Mutating a minibinder against an Acinetobacter CdiI immunity protein

The target was a CdiI immunity protein domain-containing protein from Acinetobacter.

Target sequence: MSFYTELQVRYTDFDMIDLSTEKQKILEILTEDSIHEDVYSDLVEAFTNGHASLNVDPVYCLQLIEKITALFPNANFECRGLGEEYFYTWILCVENGQIIFSSKPWETENPFI

Starting binder sequence: EESEDERRRRIKKRVKKQIKEHIEWLLKKVKEDGFSEEEKEEILEQLKIIAEEFSKWLDEDFLAELEELIEEFLEED

Co-folded model of the target and the binder:
């Protein structure tokens, strides 16, 4: 099983989010989900520089970004992830802190929210 | 003030752009990763499945557009 996700983040029309303002809560999420704390610096890199490689399974990475999104109620960004296998890829669209689209091939649910 | 129908159309348009850019990103990675011709054919079939999964809640014309992008990649090689 791969624990690798290539993550890309693109801001749309608003200020970048500063993950450090919620660092403690993000570290708590990582611990609760059994994700190494070193992933925090990779998340900062992704949300600052637009891309990073994370030592996190693609399915868990999507869940992680969704939880982080809840901490930033005014955020506007687009996110995509890719695991070792191309099937494990996903897209997330966030508008004003709300997830408006979440699509992944391993689930057949309506991706529009 | 935006109606619910206008919101759905705006979001759908934005999402189509995102999916198209995502497929283009995946195609670029296939080109960069140095796969054999046989491996490329298998991966491109997976990409068609992925495009279908992303587009099944949208429309057939959009899916056809994505499939055309994937096929054009094959022709460039």
């Amino acid at each position: 099983m791969s624990f690798y996700t290539e993550l890309q983040v693109r801001y749309t029309d608003f200020d970048m989010i500063d993950l450090s303002t919620e660092k403690q809560k993000i570290l708590e999420i990582l611990t609760e989900d059994s994700i190494h704390e070193d992933v925090y610096s990779d998340l900062v890199e992704a949300f600052t520089n637009g891309h990073a490689s994370l030592n996190v399974d693609p399915v868990y990475c999507l869940q992680l970004i969704e939880k982080i999104t809840a901490l930033f109620p005014n955020a506007n960004f687009e996110c995509r992830g890719l695991g070792e296998e191309y099937f494990y890829t996903w897209i997330l669209c966030v508008e004003n802190g709300q997830i408006i689209f979440s699509s992944k091939p391993w689930e057949t649910e309506n991706p529009f929210i | 003030e935006e109606s619910e129908d206008e919101r759905r159309r705006r979001i759908k348009k934005r999402v189509k752009k995102q999916i198209k850019e995502h497929i283009e990103w995946l195609l670029k990675k296939v080109k960069e990763d140095g796969f054999s011709e046989e491996e490329k054919e298998e991966i491109l079939e997976q990409l068609k499945i992925i495009a279908e999964e992303f587009s099944k809640w949208l429309d057939e014309d959009f899916l056809a557009e994505l499939e055309e992008l994937i096929e054009e990649f094959l022709e460039e090689d």

Nothing was measured in a laboratory: every structure and every outcome was a computational prediction.

The first candidate carried F35L and F54M. The binder's F35, in a loop, only grazed target Y86, while F54, in helix 2, rested against target T89, I91, S103 and P105. The pair was favored by the calculation and became the parent, the design on which further mutations were made. L35 made no lasting contact, whereas M54 traded T89 for W90 and added a backbone hydrogen bond to S103. Flexible methionine may have fitted these strands better than a rigid ring, though neither mutation was tested alone.

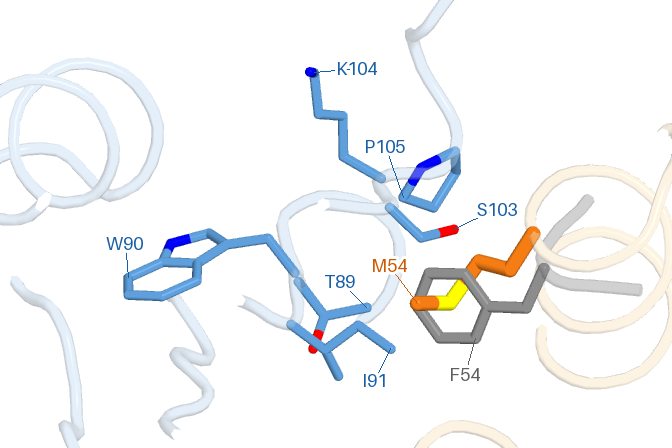
F54M near target T89, W90, I91, S103 and P105, with the old side chain gray, the new one orange and target residues blue. Here and below, any dashes link polar atoms that lie close in one sampled model; the description keeps to bonds found in a majority of the models.

Next came K12L, at a helix 1 position with no stable target contact, and I43L, where the helix 2 isoleucine touched target Y86. The candidate ranked about level with the parent, which was kept. L12 stayed out of contact and L43 still met Y86, so the two similar aliphatic side chains seemed to serve equally at position 43.

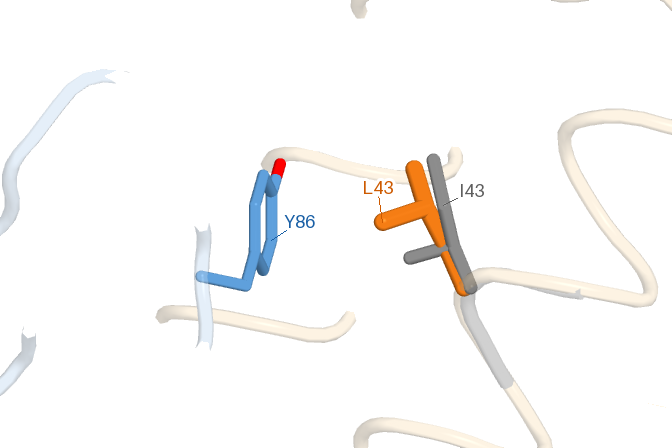
I43L beside target Y86.

E21L, L26V and K29L changed helix 1 together. E21 had a salt bridge to target R10 and a backbone hydrogen bond to R80, though it lay near the like-charged E78. L26 and K29 both leaned on target L82 and Y86, and K29 also paired with target E6. This candidate scored far below the parent. V26 kept its partners, but the new leucines only brushed the target, and binder V30 and D33 lost their hold on Y86. Removing two salt bridges and loosening the contacts around Y86 probably both contributed.

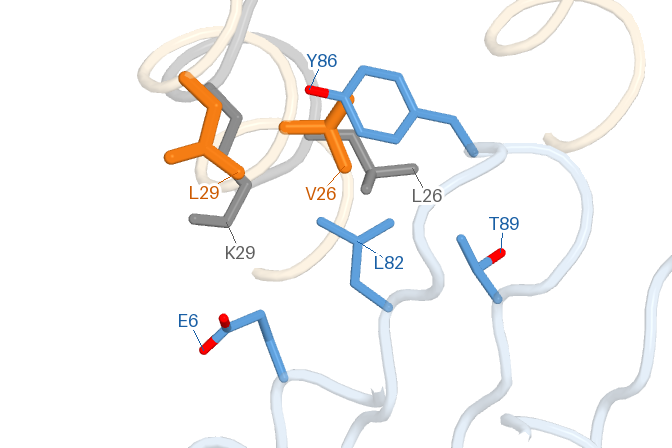
L26V and K29L with target E6, L82, Y86 and T89.

E21K and L26H replaced the same glutamate, partner of target R10, and the same leucine, which lay on target L82 and Y86. The calculation strongly disfavored the combination. K21 put a positive charge beside R10, turning an attraction into a likely repulsion. H26 retained the packing and added a hydrogen bond to target T89, but a polar ring may also have been costly on this largely nonpolar patch.

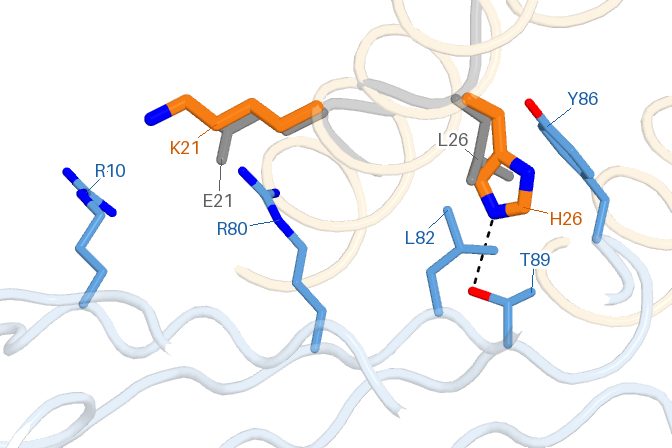
L26H and E21K with target R10, R80, L82, Y86 and T89.

Q18A shortened a helix 1 glutamine that lay against target E78, I91 and C93. It was expected to enhance affinity and was carried forward. A18 made a backbone hydrogen bond to target R80, while binder E21 lost its own. Binder H22 gained a hydrogen bond to R80, and binder R14 one to the backbone of target F77. A small side chain plausibly let the helix settle more comfortably on the target's strands.

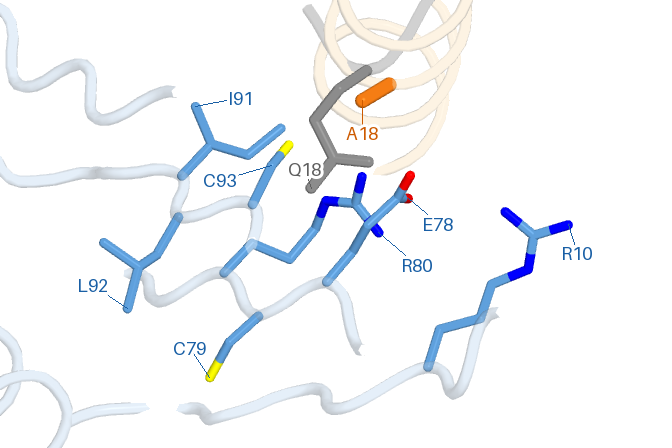
Q18A among target E78, R80, I91 and C93.

K29G removed the helix 1 lysine that paired with target E6, touched L82 and Y86, and formed a backbone hydrogen bond with Y86. The candidate ranked lower than the parent. G29 hardly reached Y86, although binder L26 gained contact with that ring. The lost interactions were a likely cause, along with glycine's tendency to destabilize helices.

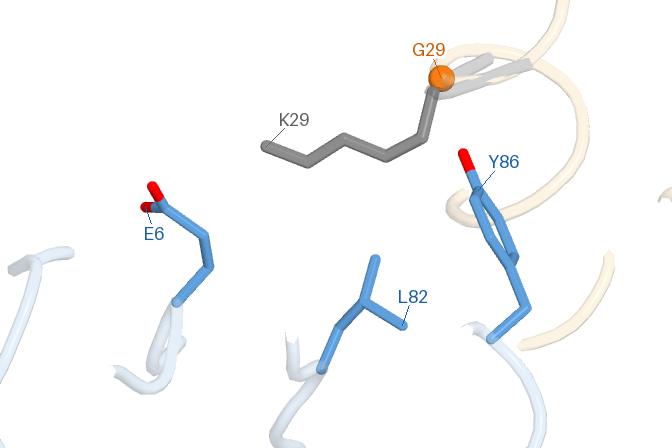
K29G with target E6, L82 and Y86.

D5S and V15G both fell in helix 1, where D5 had no lasting partner and V15 sat against target F101 and F112. The candidate scored above the parent and replaced it. S5 remained free and G15 only skimmed F101, but binder K12 now reached target F112, binder R14 formed a salt bridge with target E95, and a few other contacts lapsed. Less bulk at position 15 may have let the helix shift, although D5S could also have contributed.

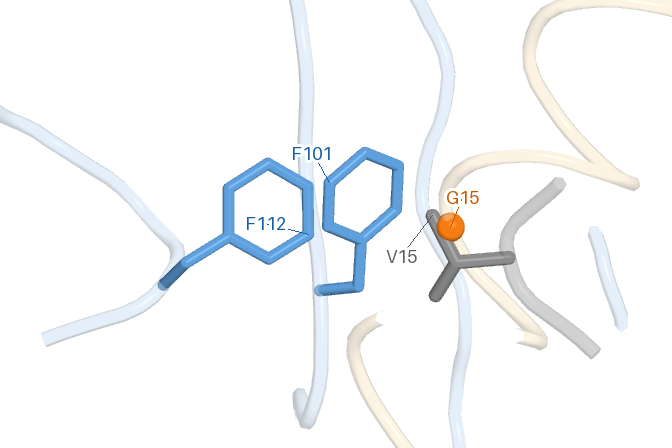
V15G beside target F101 and F112.

K56L altered a binder loop lysine that hydrogen-bonded to the backbone of target E107. It was expected to reduce affinity. L56 lay against target T108 instead, and binder W57 lost contact with target E109. A leucine side chain cannot donate a hydrogen bond, and it probably suited this acidic target loop less well than a positive charge did.

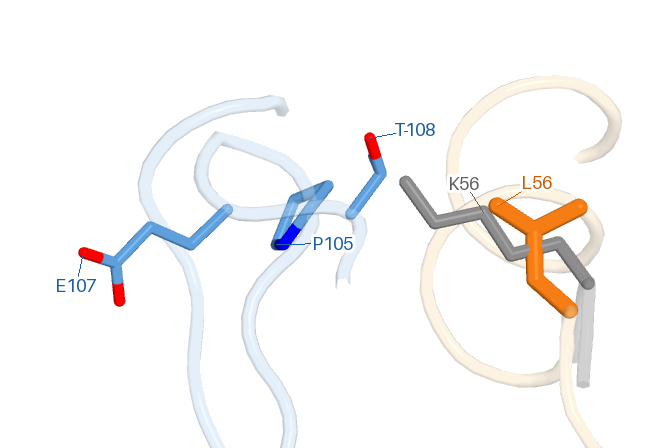
K56L with target P105, E107 and T108.

A18L enlarged the helix 1 alanine, which in this parent lightly touched target E78, R80, I91, C93 and F101. The calculation disfavored it. L18 pressed on E78 and C93, while binder I19 lost target I91 and binder W25 lost target G81. With both glutamine and leucine ranking below alanine, size rather than polarity appeared to be the limit here.

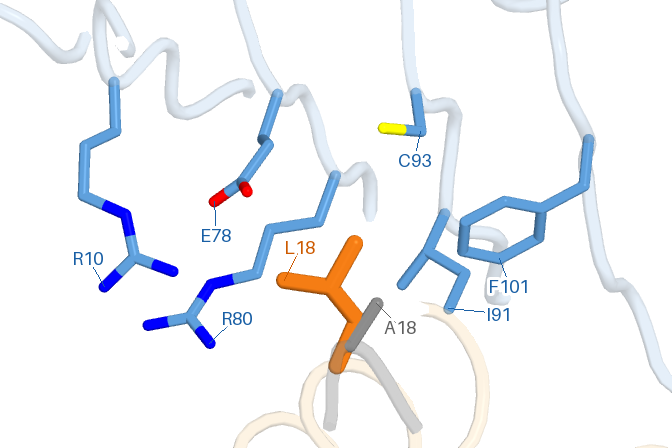
A18L among target E78, R80, I91, C93 and F101.

E60P put proline in place of a helix 3 glutamate that had no stable target contact. The ranking hardly moved, and the parent stayed. P60 was likewise out of contact, and binder K29 slipped off target Y86. Proline often disrupts helices but is tolerated near their beginnings, which may have applied here.

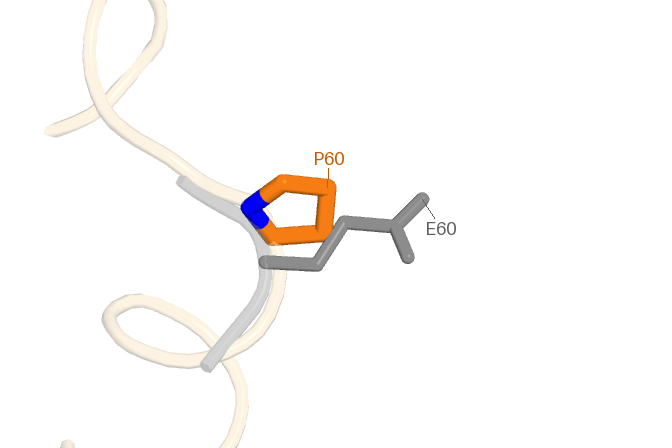
E60P, with no target residue near enough to draw.

R9K and L27N changed two helix 1 residues, neither in steady contact with the target. This candidate scored below the parent. The new residues did not engage the target either, yet binder I19, L26 and M54 lost contact with target I91, Y86 and K104, respectively. Direct contacts did not explain the result, but asparagine, a polar and poor helix former, may have weakened the binder's own fold.

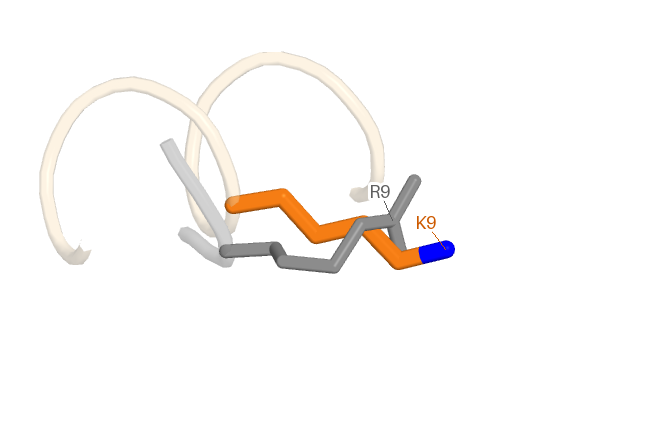
R9K, with no target residue in drawing range.

W25I and M54N were tried together. W25, in helix 1, spread across target Q8, R80, G81 and L82, and M54, in helix 2, covered target I91, S103, K104 and P105. The pair was expected to reduce affinity greatly. I25 retained only R80, and N54 made just glancing contact with F101 and S103. New contacts from binder Q46 and W57 apparently could not replace two large hydrophobic side chains, whose separate shares remained unknown.

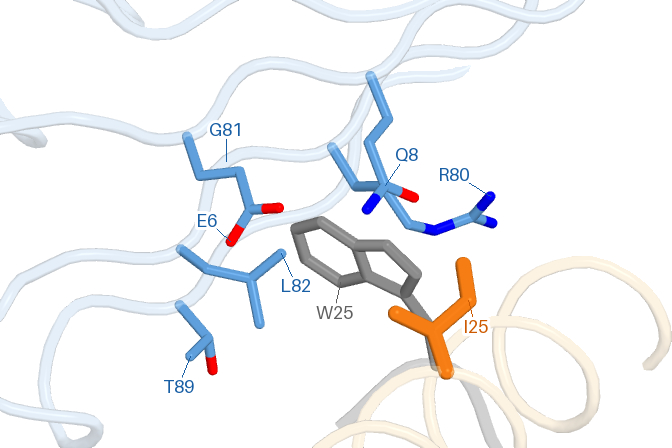
W25I with target Q8, R80, G81 and L82.

Another candidate combined I11F with W57H. The helix 1 isoleucine touched target I100, and the loop tryptophan lay along target T108 through F112. It ranked lower than the parent. F11 still met I100, but H57 had no lasting contact, and binder K12 and L58 both lost F112. Letting go of that target loop may have been costly, though the bulkier F11 could also have been responsible.

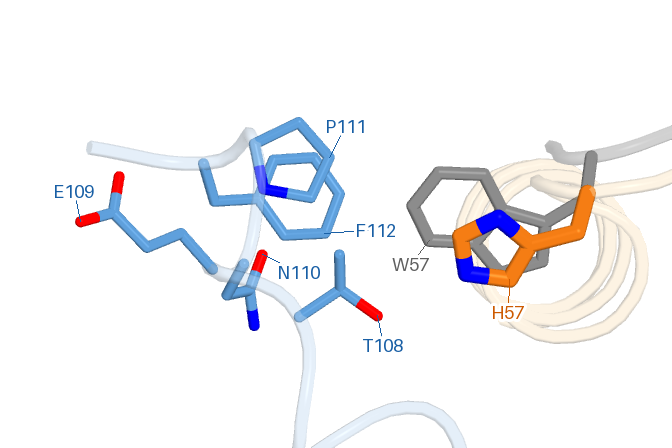
W57H beside target T108, E109, N110, P111 and F112.

K40L changed a helix 2 lysine with no regular target partner, and L58F a loop leucine that touched target F112. The calculation had no clear preference, so neither mutation was kept. L40 remained out of contact, while F58 reached both F101 and F112 and binder K29 lost target Y86. An added aromatic contact was evidently no guarantee of a higher rank.

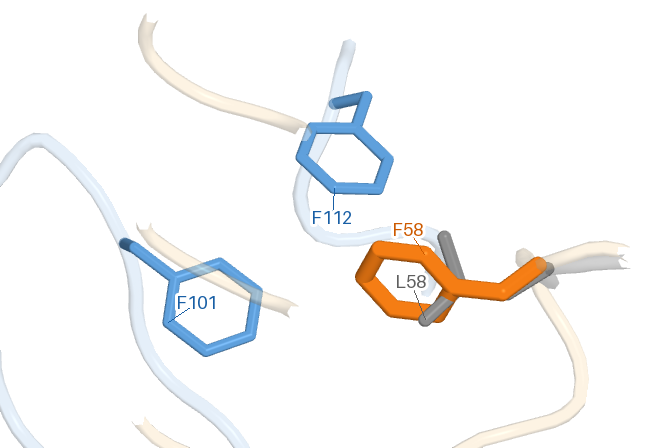
L58F beside target F101 and F112.

R14I was then paired with W57D. R14, in helix 1, formed salt bridges with target E78 and E95 and touched I100, while W57 lined the target loop from T108 to F112. The candidate scored about the same as the parent, which was retained. I14 kept only I100, D57 had no stable partner, and binder K12 and L58 lost F112. The contacts did not explain why so many losses cost so little. Either a benefit from I14 offset the missing tryptophan, or W57 mattered less than its contacts suggested.

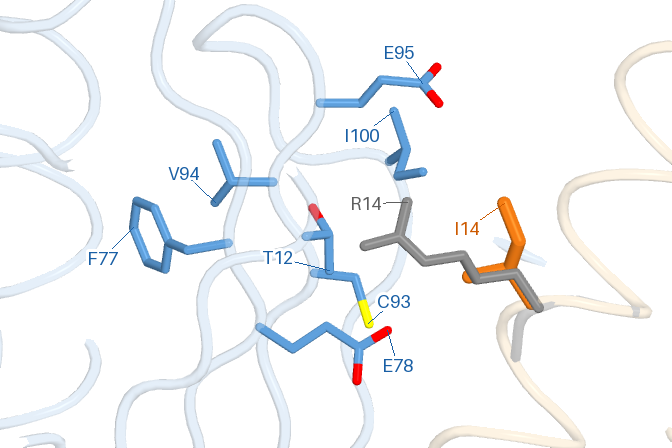
R14I with target E78, C93, E95 and I100.

R14I appeared again with E53L and L58F. In the parent, R14 paired with target E78 and E95, E53 in helix 2 rested on target P105, and L58 touched target F112. This combination was favored by the calculation and became the parent. I14 lay on C93 and I100, L53 stayed on P105, F58 spanned F101 and F112, and binder L47 gained target Y86. Nonpolar side chains plausibly matched these nonpolar partners better. Only E53L had not been tried before, but without a test of it alone the gain belonged to the set.

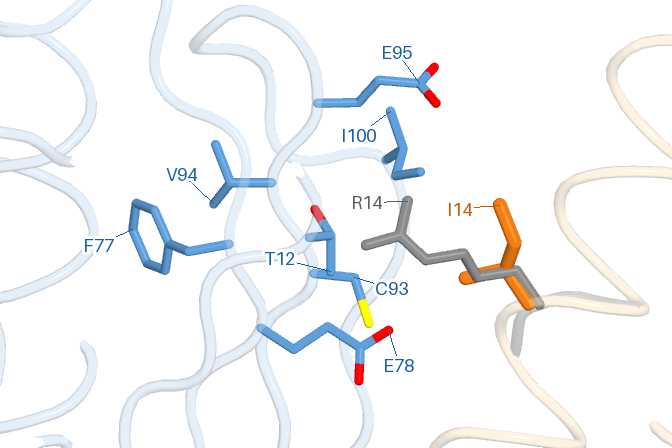
R14I near target E78, C93, V94, E95 and I100.

E76A changed a glutamate in the binder's tail that had no persistent target contact. Predicted affinity was essentially unchanged, and the parent stood. A76 made no contact either, as seemed reasonable for a position away from the interface.

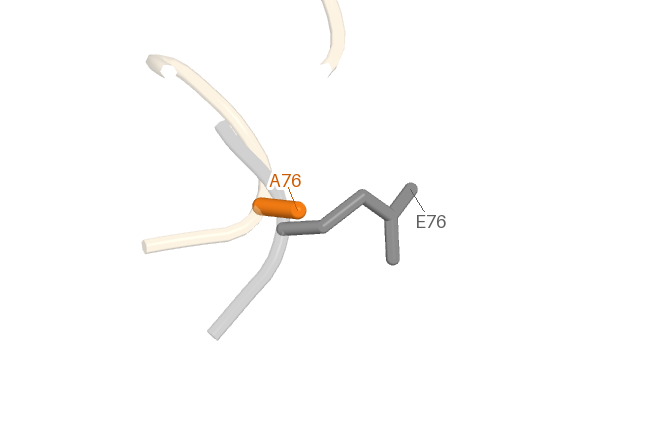
E76A, with no target residue close enough to show.

I11Q and G15I altered helix 1, where I11 touched target I100 and G15 grazed target F101. The candidate ranked lower than the parent. Q11 kept I100 and hydrogen-bonded to target E95, and I15 contacted I100, F101 and F112. However, binder I14, I19 and H22 lost their packing against target C93, I91 and T89, respectively. Bulk at position 15 may have pushed the helix off the strands, consistent with the earlier V15G result, although neither candidate isolated that position.

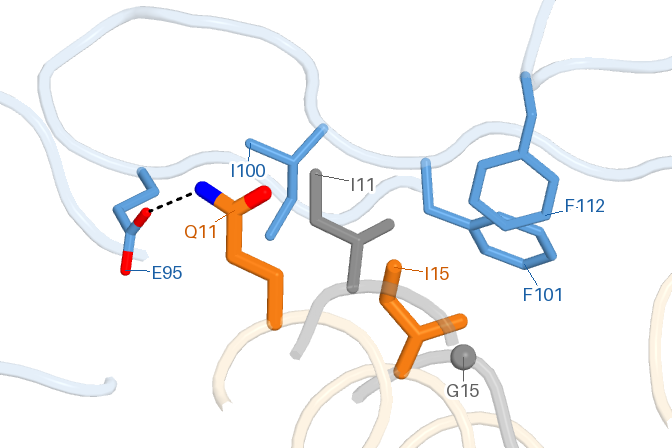
I11Q and G15I with target E95, I100, F101 and F112.

The best design overall was the parent formed by adding R14I, E53L and L58F to the earlier F35L, F54M, Q18A, D5S and V15G. It ranked far higher than the starting binder, and its interface was predicted with confidence.

Final binder sequence: EESESERRRRIKKIGKKAIKEHIEWLLKKVKEDGLSEEEKEEILEQLKIIAELMSKWFDEDFLAELEELIEEFLEED

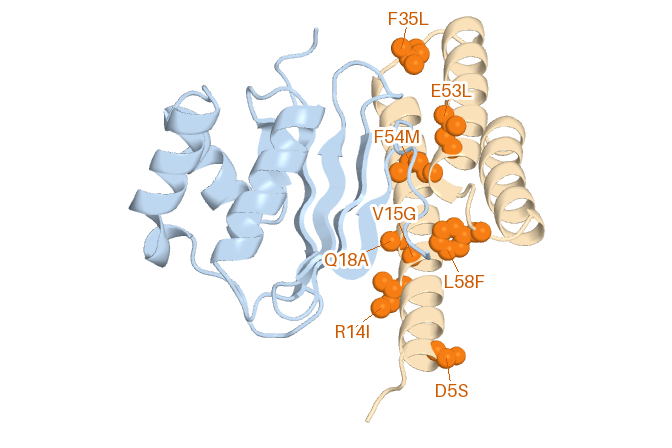
The final complex, with the target pale blue, the binder pale orange and side chains that differ from the start as orange spheres.

Against this target, the predictions favored a binder whose first helix combined small and large side chains. Alanine suited position 18, facing target E78, R80 and C93, and glycine appeared to suit position 15. Nearby, binder I19 and H22 covered target I91, the broad ring of W25 covered target R80 through L82, and aliphatic residues at 26, 30, 43, 47 and 50 gathered around target Y86. The favored combinations also placed methionine at 54 against target I91 and S103, leucine at 53 on target P105, isoleucine at 14 on target C93 and I100, and phenylalanine at 58 on target F101 and F112. Binder W57 lined the target loop ending at F112, though the evidence that it was needed was mixed.

The calculation also preferred keeping glutamate at 21 opposite target R10, lysine at 29 near target E6, and lysine at 56 by the backbone of target E107. The changes it argued against were stripping those charges, adding bulk at 18 and probably 15, and shrinking 25 and 54 together. Less certainly, it argued against a positive charge at 21 and a polar replacement for L27, even though that leucine made no steady contact with the target.